# An antibody Fv against a YgjP-like metallopeptidase domain

The target is the YgjP-like metallopeptidase domain-containing protein of an Acidobacteriota bacterium.

Target sequence: MQLPLVFDENPNQNPNENPCSNENQHAERRTLNAEPTHVLFVRHPRARRYILRVGDDGTVRVTVPRWGSKREARDFANGQRAWIERHLARLVVDRARRPPQLSRDDIAAGMARAKRELPPRLRELAALNGLAVARVSIRNQRWRWGSCNRGGHICLNWQLVAMPEWVRDYVLIHELMHLKRMDHSPRFWKLVAAACPAYREARAWLRAARSS

Starting Fv, numbered sequentially along each chain: VH: DVQLQESGPSLVKPSQTLSLTCSVTGDSIIGHNWSWIRKFPGNRLEYMGYVGINGIIIYNPSLKSRISITRDTSKNQYYLDLNSVTTEDTATYYCANAPPEYWGQGTLVTVSA VL: DIVLTQSPATLSVTPGNSVSLSCRASQSIGDILHWYQQKSHESPRLLIKYAKKLESGIPSRFRGRGRGTRFRLSINSVETEDFGMYFCQQDLQTTLTFGGGTKLEIK

Here is the predicted structure of the unmutated complex.
């Protein structure tokens, strides 16, 4: 599983994707026989054209307009067979490329290591920069490596222990600089650069690790 | 206190799969990041791949079509599979933590007909 | 990929003398460079991290320096146990690379 590479307190690269709607609930439905792919035909009173969709679960659906016919809907779906087959094949390939989920034991061991190693390193780096950390917590976060609130509570993702020390230190320093500035202005980055001259390279490393 | 030991065949025929095991003692493999490195005749070192504690796998791009790194936590082992080997894959293979600070003893694998 | 070029390929020295080994990177890597020693019939051993940070248990006669593209490893008063191969390594990118090595041998 590759982690998102968001460090600048903008974690929602895909904010609140539209909830998957159950588009099967709008109109009376017909299932046509003899299709090589299981295609659902759904008449929609407001549809003005035939619309083909392939859902993330592999469901193939054709919206039939009010004026449409069963024959035309079937012909439309058959004319789109290559497109349907290509999209279904893409879903199979995408599913096969997903990294395996971490086991509970993996997470527990990583959390334990992170709780042992990250808070002392964070406080060491804080002292080197004339800062004091009020509270640090280790979390299993999906979309960010760390965070800092206005009260000086720093949260760190346990997965930082999977990085080279210089990359991990960049993330720690980034959150420490939020004790001085809560924005990501040029003045904030000047603070980060002074404390971590290789910060641009660390950000690039994290982007590259996500792409592998 | 943590010790790594490579094991597997010392001779592999061209076109076959080279399969090696790294056995870890003194600590659990779950709590560490792991890698494979090889040393060719002529002393050139090549970093082959990395498996992180968080499950991320990073392969050397030159090998990514042929390499697989897996682990078995119940046996405290992790593995290297390198498919479709040629004589150019003859090398001493090392397992190590990642980044590599502690290395196994290494095992020489010769690829020859 | 970042190429690390080590020179000389072989360095002959009489014990007691001092030596310096060179590593050049094809692009700036800051201080993200590490040094390893490999003696005959042994596994590589990490000596120095981040260009100049000596690892625990490594004798103080070893010293690293450099930044950017040019790095050196110095050994003051070489001892007989120091002969072997020396490699530099960078991990600025997710694909780690090693230098070609310098063989330190008795003169």
């Amino acid at each position: 599983m590759q982690l998102p590479l968001v460090f600048d307190e903008n974690p929602n690269q895909n904010p609140n994707e539209n909830p998957c709607s159950n588009e099967n609930q709008h109109a009376e439905r017909r299932t046509l026989n003899a299709e090589p792919t299981h295609v659902l035909f759904v008449r929609h009173p407001r549809a003005r054209r035939y619309i083909l969709r392939v859902g993330d679960d592999g469901t193939v659906r054709v919206t039939v307009p009010r004026w449409g016919s069963k024959r035309e809907a079937r012909d439309f779906a058959n004319g789109q067979r290559a497109w349907i087959e290509r999209h279904l094949a893409r879903l199979v390939v995408d599913r096969a490329r997903r990294p395996p989920q971490l086991s509970r034991d993996d997470i527990a061991a990583g959390m334990a290591r992170a709780k042992r190693e990250l808070p002392p390193r964070l406080r060491e780096l804080a002292a080197l920069n004339g800062l004091a950390v009020a509270r640090v917590s280790i979390r299993n976060q999906r979309w960010r490596w760390g965070s800092c609130n206005r009260g000086g509570h720093i949260c760190l993702n346990w997965q930082l222990v999977a990085m080279p020390e210089w990359v991990r230190d960049y993330v720690l320093i980034h959150e420490l600089m939020h004790l001085k500035r809560m924005d990501h202005s040029p003045r904030f980055w000047k603070l980060v650069a002074a404390a971590c001259p290789a910060y641009r390279e660390a950000r690039a490393w994290l982007r590259a690790a996500r792409s592998s | 206190d943590v010790q790594l030991q490579e094991s597997g065949p010392s001779l592999v025929k061209p076109s076959q799969t080279l399969s090696l095991t790294c056995s870890v003692t003194g600590d659990s493999i779950i709590g560490h990041n792991w890698s494979w490195i090889r040393k060719f005749p002529g002393n050139r070192l090549e970093y082959m791949g990395y498996v992180g504690i968080n499950g991320i796998i990073i392969y050397n791009p030159s090998l990514k079509s042929r390499i697989s790194i897996t682990r078995d936590t119940s046996k405290n082992q992790y593995y290297l599979d390198l498919n479709s080997v040629t004589t150019e894959d003859t090398a001493t293979y090392y397992c190590a933590n990642a980044p590599p600070e502690y290395w196994g003893q290494g095992t020489l694998v010769t690829v020859s007909a | 990929d970042i190429v690390l070029t080590q020179s000389p390929a072989t360095l002959s020295v009489t014990p007691g003398n001092s030596v310096s080994l060179s590593c050049r990177a094809s692009q700036s890597i800051g201080d993200i460079l590490h040094w390893y020693q490999q003696k005959s019939h042994e596994s590589p051993r990490l000596l120095i991290k981040y260009a100049k940070k000596l690892e625990s248990g490594i004798p103080s006669r070893f010293r690293g320096r450099g930044r950017g593209t040019r790095f050196r490893l110095s050994i003051n008063s070489v001892e007989t146990e120091d002969f072997g191969m020396y490699f530099c390594q960078q991990d600025l990118q997710t694909t780690l690379t090693f230098g070609g090595g310098t063989k330190l041998e008795i003169k």

All structures and binding outcomes here are computational predictions, not measurements.

## VH Gly31Arg

VH Gly31, in CDR-H1, hydrogen-bonds through its backbone to target Arg113. With arginine here, predicted binding is greatly reduced, and the starting design remains the current lead. The mutant cannot be placed reliably, so its contacts are unknown. A long cation may be crowded or repelled beside Arg113.

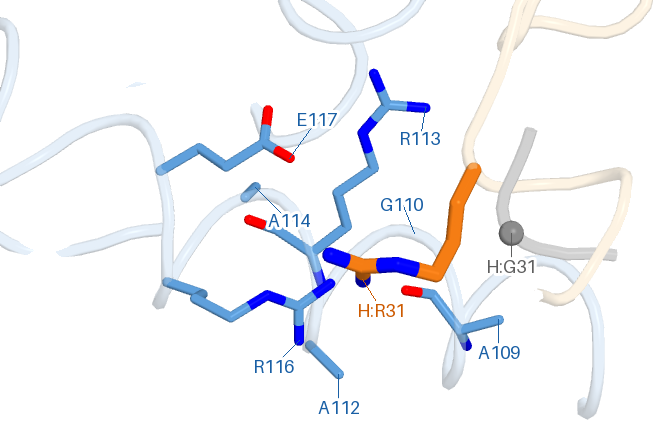
VH Gly31Arg, overlaid on the earlier pose near target Arg113, with the old residue gray, the new orange and target residues blue. These views use one predicted model apiece and draw its polar contacts as dashes; the description keeps to bonds found in a majority of the models.

## VH Pro99Gln

VH Pro99, in CDR-H3, has no consistent contact with the target. Glutamine improves predicted binding, and the mutant becomes the current lead. The new residue finds no lasting partner either, so contacts do not explain the gain.

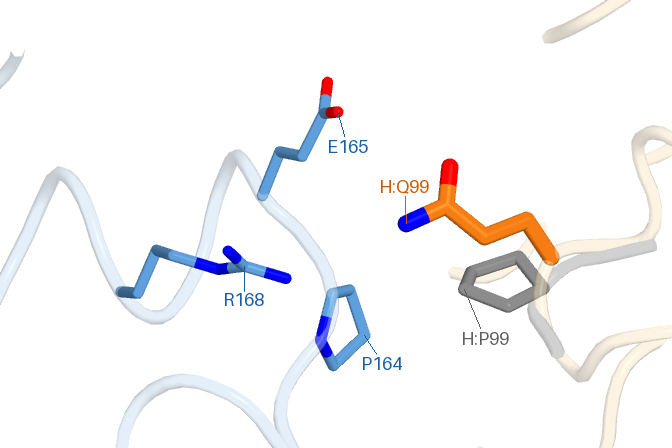
VH Pro99Gln with target Pro164, Glu165 and Arg168.

## VH Ile58Phe

VH Ile58, in CDR-H2, rests against target Trp205. Predicted binding is sharply reduced by phenylalanine, and the mutation is dropped. No dependable model of the complex emerges. The rigid ring may fit poorly with the loop as it stands.

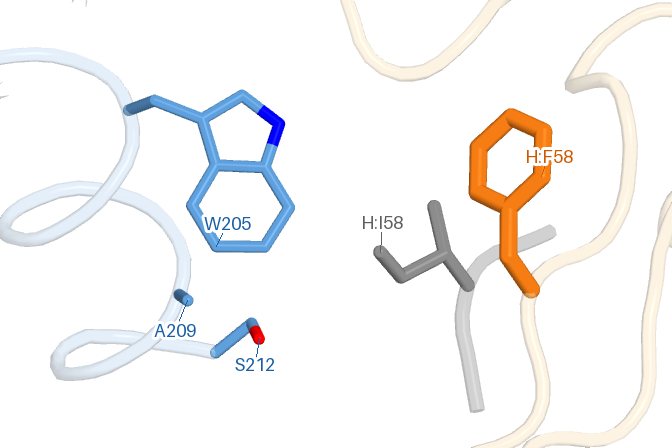
VH Ile58Phe near target Trp205, Ala209 and Ser212.

## VL Gly30Tyr

VL Gly30, in CDR-L1, makes no persistent target contact. Tyrosine greatly improves predicted binding and joins the current lead. It lies against target Pro197, Ala198 and Glu201 and hydrogen-bonds to Glu201, while VL Thr94 loses touch with target Ala209. The gain probably comes from covering unused surface with a side chain that also offers a polar group.

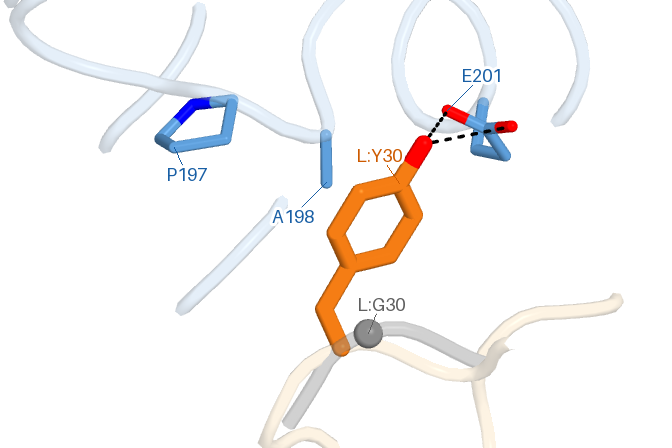
VL Gly30Tyr with target Pro197, Ala198 and Glu201.

## VH Ile58Phe alongside VL Tyr30

In the current lead, VH Ile58 touches target Trp205 and Ala209. Phenylalanine again leaves predicted binding greatly reduced and is not kept. The ring only grazes target Ser212. VH Tyr50 loses its hydrogen bond to the target Ala162 backbone, VH Asn33 switches its bond from target Val161 to Ala162, and VH Ile53 leaves target Gly110. In this setting, the ring apparently fails to settle and disturbs its neighbours.

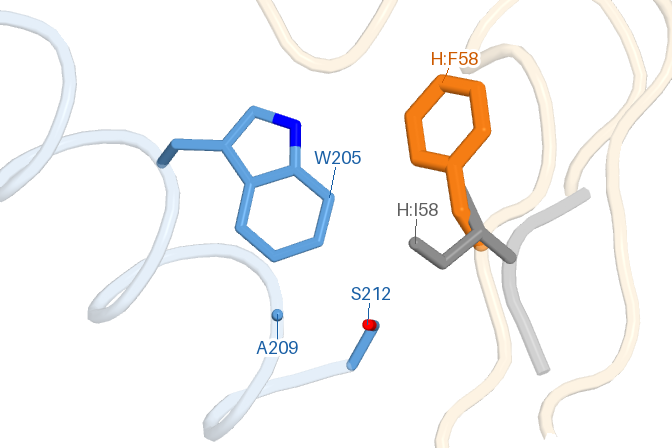
VH Ile58Phe with target Trp205, Ala209 and Ser212.

## VH Ile56Leu

VH Ile56, in CDR-H2, sits against target Ala209. Predicted binding is essentially unchanged with leucine, so isoleucine stays. Leucine makes the same contact, suggesting that either branching pattern suits this nonpolar spot.

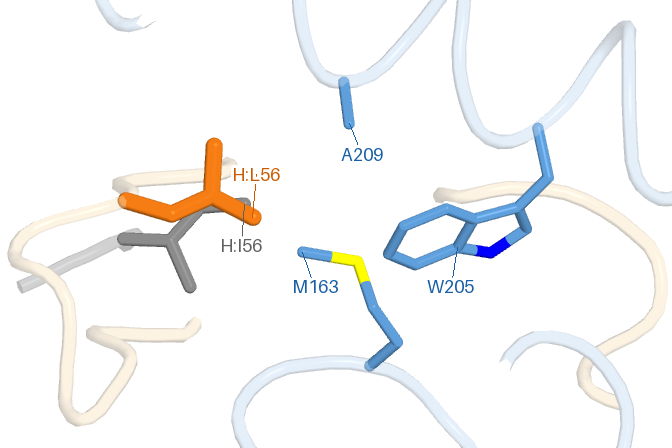
VH Ile56Leu near target Met163, Trp205 and Ala209.

## VH Gly52Leu/VL Tyr30His/VL Asp91Pro

VH Gly52, in CDR-H2, skims target Ala162. VL Tyr30 covers target Pro197, Ala198 and Glu201, and VL Asp91, in CDR-L3, hydrogen-bonds through its backbone to target Trp166. Together the mutations leave predicted binding about the same, and none is retained.

Leucine now packs against Ala162, histidine keeps the Glu201 bond but loses Pro197, and proline preserves the backbone bond. VH Tyr50 loses its Ala162 bond, while VH Asn33 switches to that backbone. Gains and losses may cancel.

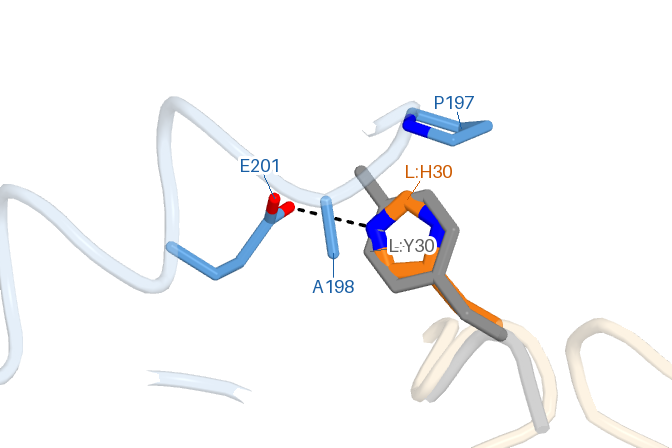
VL Tyr30His with target Pro197, Ala198 and Glu201.

## VL Ile32Val

VL Ile32, in CDR-L1, leans on target Trp166. Shortening it makes no appreciable difference to predicted binding, and the current lead stands. Valine still reaches the indole, so the extra carbon seems dispensable. Elsewhere, VH Ile30 gains contact with target Asp106.

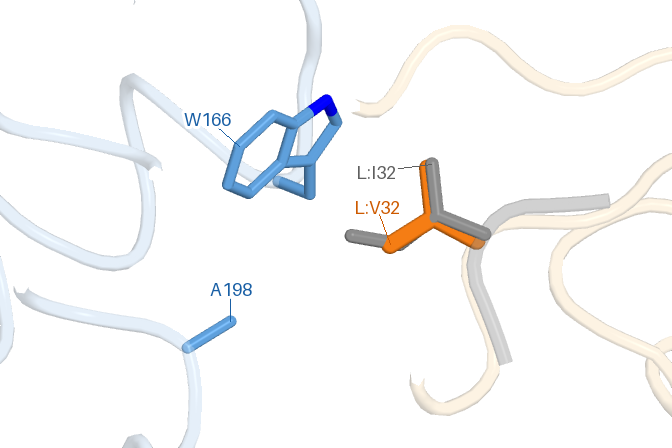
VL Ile32Val near target Trp166 and Ala198.

## VH Gly52Ile/VL Tyr30Leu/VL Lys49Arg

VH Gly52 lies just within reach of target Ala162, VL Tyr30 hydrogen-bonds to target Glu201, and framework VL Lys49 forms a salt bridge with target Glu165. Predicted binding is greatly reduced in this mutant, which is discarded.

The Fv shifts, and isoleucine only brushes target Ala209. Leucine gives up target Pro197 and the Glu201 hydrogen bond, and arginine scarcely reaches Glu165. Lost polar pairing is a plausible cause, although no single mutation can be blamed.

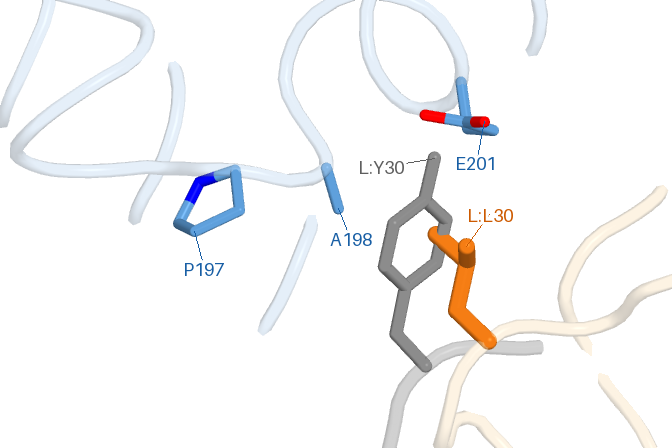
VL Tyr30Leu with target Pro197, Ala198 and Glu201.

## VH Gly52Leu/Gly55Leu/Ile58Phe

Within CDR-H2, VH Gly52 lightly touches target Ala162, VH Gly55 skims target Pro99 and Leu102, and VH Ile58 contacts target Trp205 and Ala209. Predicted binding is improved, and all three mutations enter the current lead.

VH Leu52 settles on Ala162, VH Leu55 covers target Pro100, Gln101 and Leu102, and VH Phe58 spans target Trp205, Ala208 and Ala209. VH Asn54 gains a hydrogen bond to the Ala209 backbone, and VH Asn33 moves its bond to Ala162. Since phenylalanine alone is unfavorable, the leucines may position the loop so that the ring fits, but the individual contributions are unresolved.

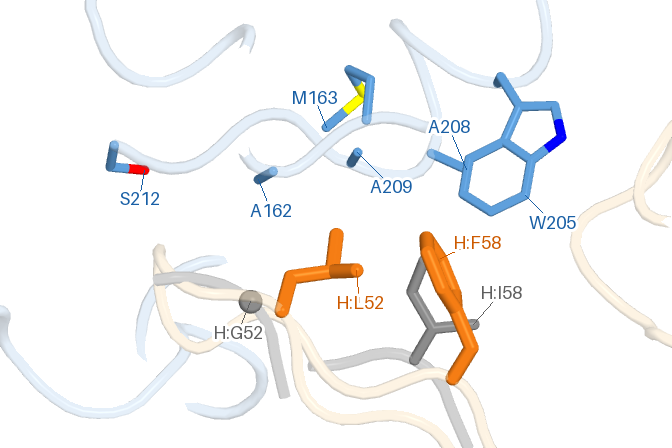
VH Gly52Leu/Ile58Phe with target Ala162, Trp205, Ala208 and Ala209.

## VH Asn54Asp

VH Asn54, in CDR-H2, packs against target Gln159 and hydrogen-bonds to both it and the target Ala209 backbone. Aspartate reduces predicted binding, so asparagine stays. Of those contacts, only the Gln159 bond survives. The pose shifts, separating VH Ile53 from target Val161 and VH Leu55 from target Leu102. The likely reason is that a carboxylate cannot donate a hydrogen bond to a backbone carbonyl as an amide can.

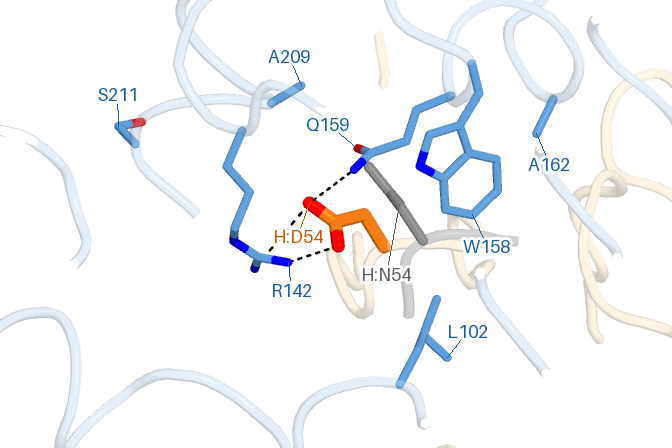
VH Asn54Asp near target Trp158, Gln159 and Ala209.

## VH Ile53Val/VH Leu55Tyr/VL Leu92Asn

In CDR-H2, VH Ile53 contacts target Trp158, Val161 and Ala162, and VH Leu55 covers target Pro100 through Leu102. VL Leu92, in CDR-L3, touches target Trp166 and Glu201, with a backbone hydrogen bond to target Trp205. The combination reduces predicted binding and is set aside.

In a shifted pose, valine keeps Trp158 but trades Val161 and Ala162 for Leu102, and asparagine retains only Glu201. Tyrosine adds hydrogen bonds to target Gln101, which apparently do not compensate for the nonpolar packing lost across these sites.

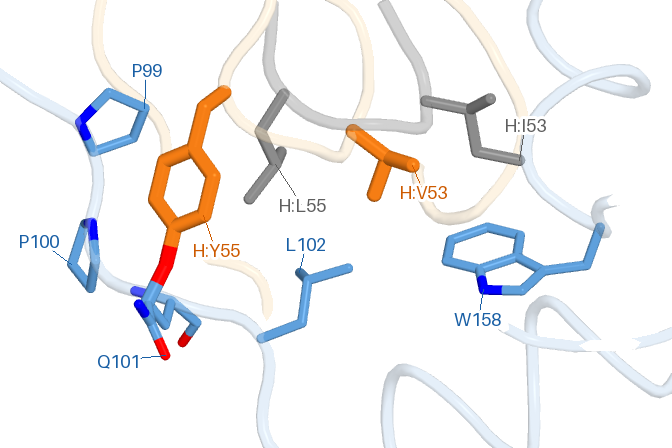
VH Ile53Val/Leu55Tyr near target Pro100, Gln101, Leu102 and Trp158, with the old binder overlaid on the new pose.

## VL Asp91Asn

The backbone of VL Asp91 now hydrogen-bonds to target Trp166 and Trp205. With asparagine, predicted binding is effectively unchanged, and aspartate is kept. Both bonds persist, presumably because they do not depend on side-chain charge.

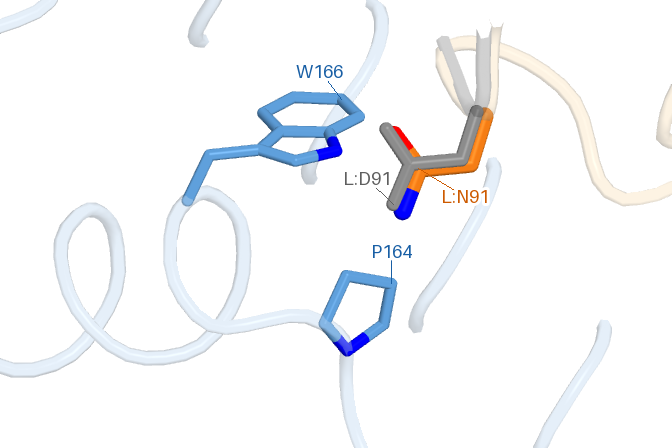
VL Asp91Asn with target Pro164 and Trp166.

## VL Tyr50Ala

VL Tyr50, in CDR-L2, lies against target Glu165 and Trp166 and hydrogen-bonds to the latter's backbone. Truncation leaves predicted binding about level, and the current lead keeps tyrosine. Alanine makes no sustained contact, and VL Asp91 also loses its Trp166 bond. The contacts do not explain this tolerance.

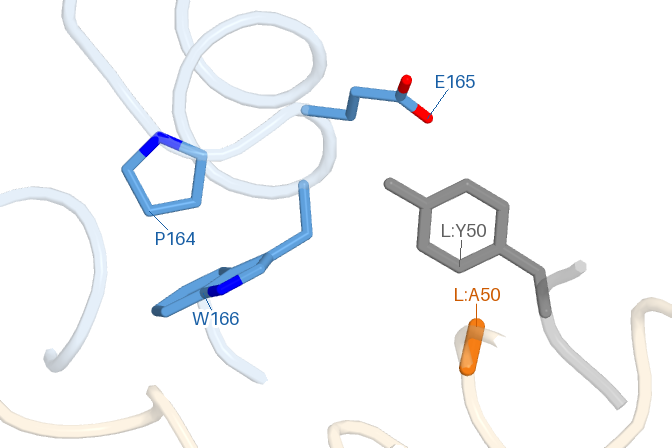
VL Tyr50Ala with target Pro164, Glu165 and Trp166.

## The resulting Fv and the target's preferences

The best design carries VH Gly52Leu/Gly55Leu/Ile58Phe/Pro99Gln and VL Gly30Tyr. Its predicted binding is greatly improved over the start, and its interface is modelled with confidence.

Final sequence: VH: DVQLQESGPSLVKPSQTLSLTCSVTGDSIIGHNWSWIRKFPGNRLEYMGYVLINLIIFYNPSLKSRISITRDTSKNQYYLDLNSVTTEDTATYYCANAQPEYWGQGTLVTVSA VL: DIVLTQSPATLSVTPGNSVSLSCRASQSIYDILHWYQQKSHESPRLLIKYAKKLESGIPSRFRGRGRGTRFRLSINSVETEDFGMYFCQQDLQTTLTFGGGTKLEIK

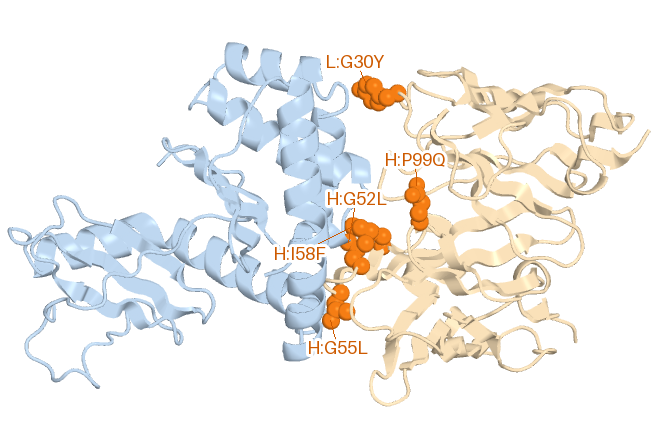
The final complex, with the target pale blue, the binder pale orange and side chains that differ from the start as orange spheres.

The predictions favor a largely nonpolar CDR-H2: VH Leu52 and Ile53 over target Trp158, Val161 and Ala162, VH Leu55 on the loop around target Gln101, and VH Ile56 and Phe58 around target Ala209. Among them, VH Asn54 supplies a neutral hydrogen-bond donor. Glutamine is preferred to proline at VH 99, for reasons the contacts do not reveal.

On VL, they favor a hydrogen-bonding aromatic at position 30, facing target Pro197, Ala198 and Glu201. Aliphatic VL residues 32 and 92 meet target Trp166. Salt bridges join VL Lys49 to target Glu165 and VH Arg71 to target Asp106, though neither is tested alone. VL 32, 50 and 91 and VH 56 tolerate the substitutions tried.

The predictions argue against arginine at VH 31, aspartate at VH 54, VH Phe58 without the accompanying leucines, and combinations that strip nonpolar packing or the polar partners of target Glu165 and Glu201.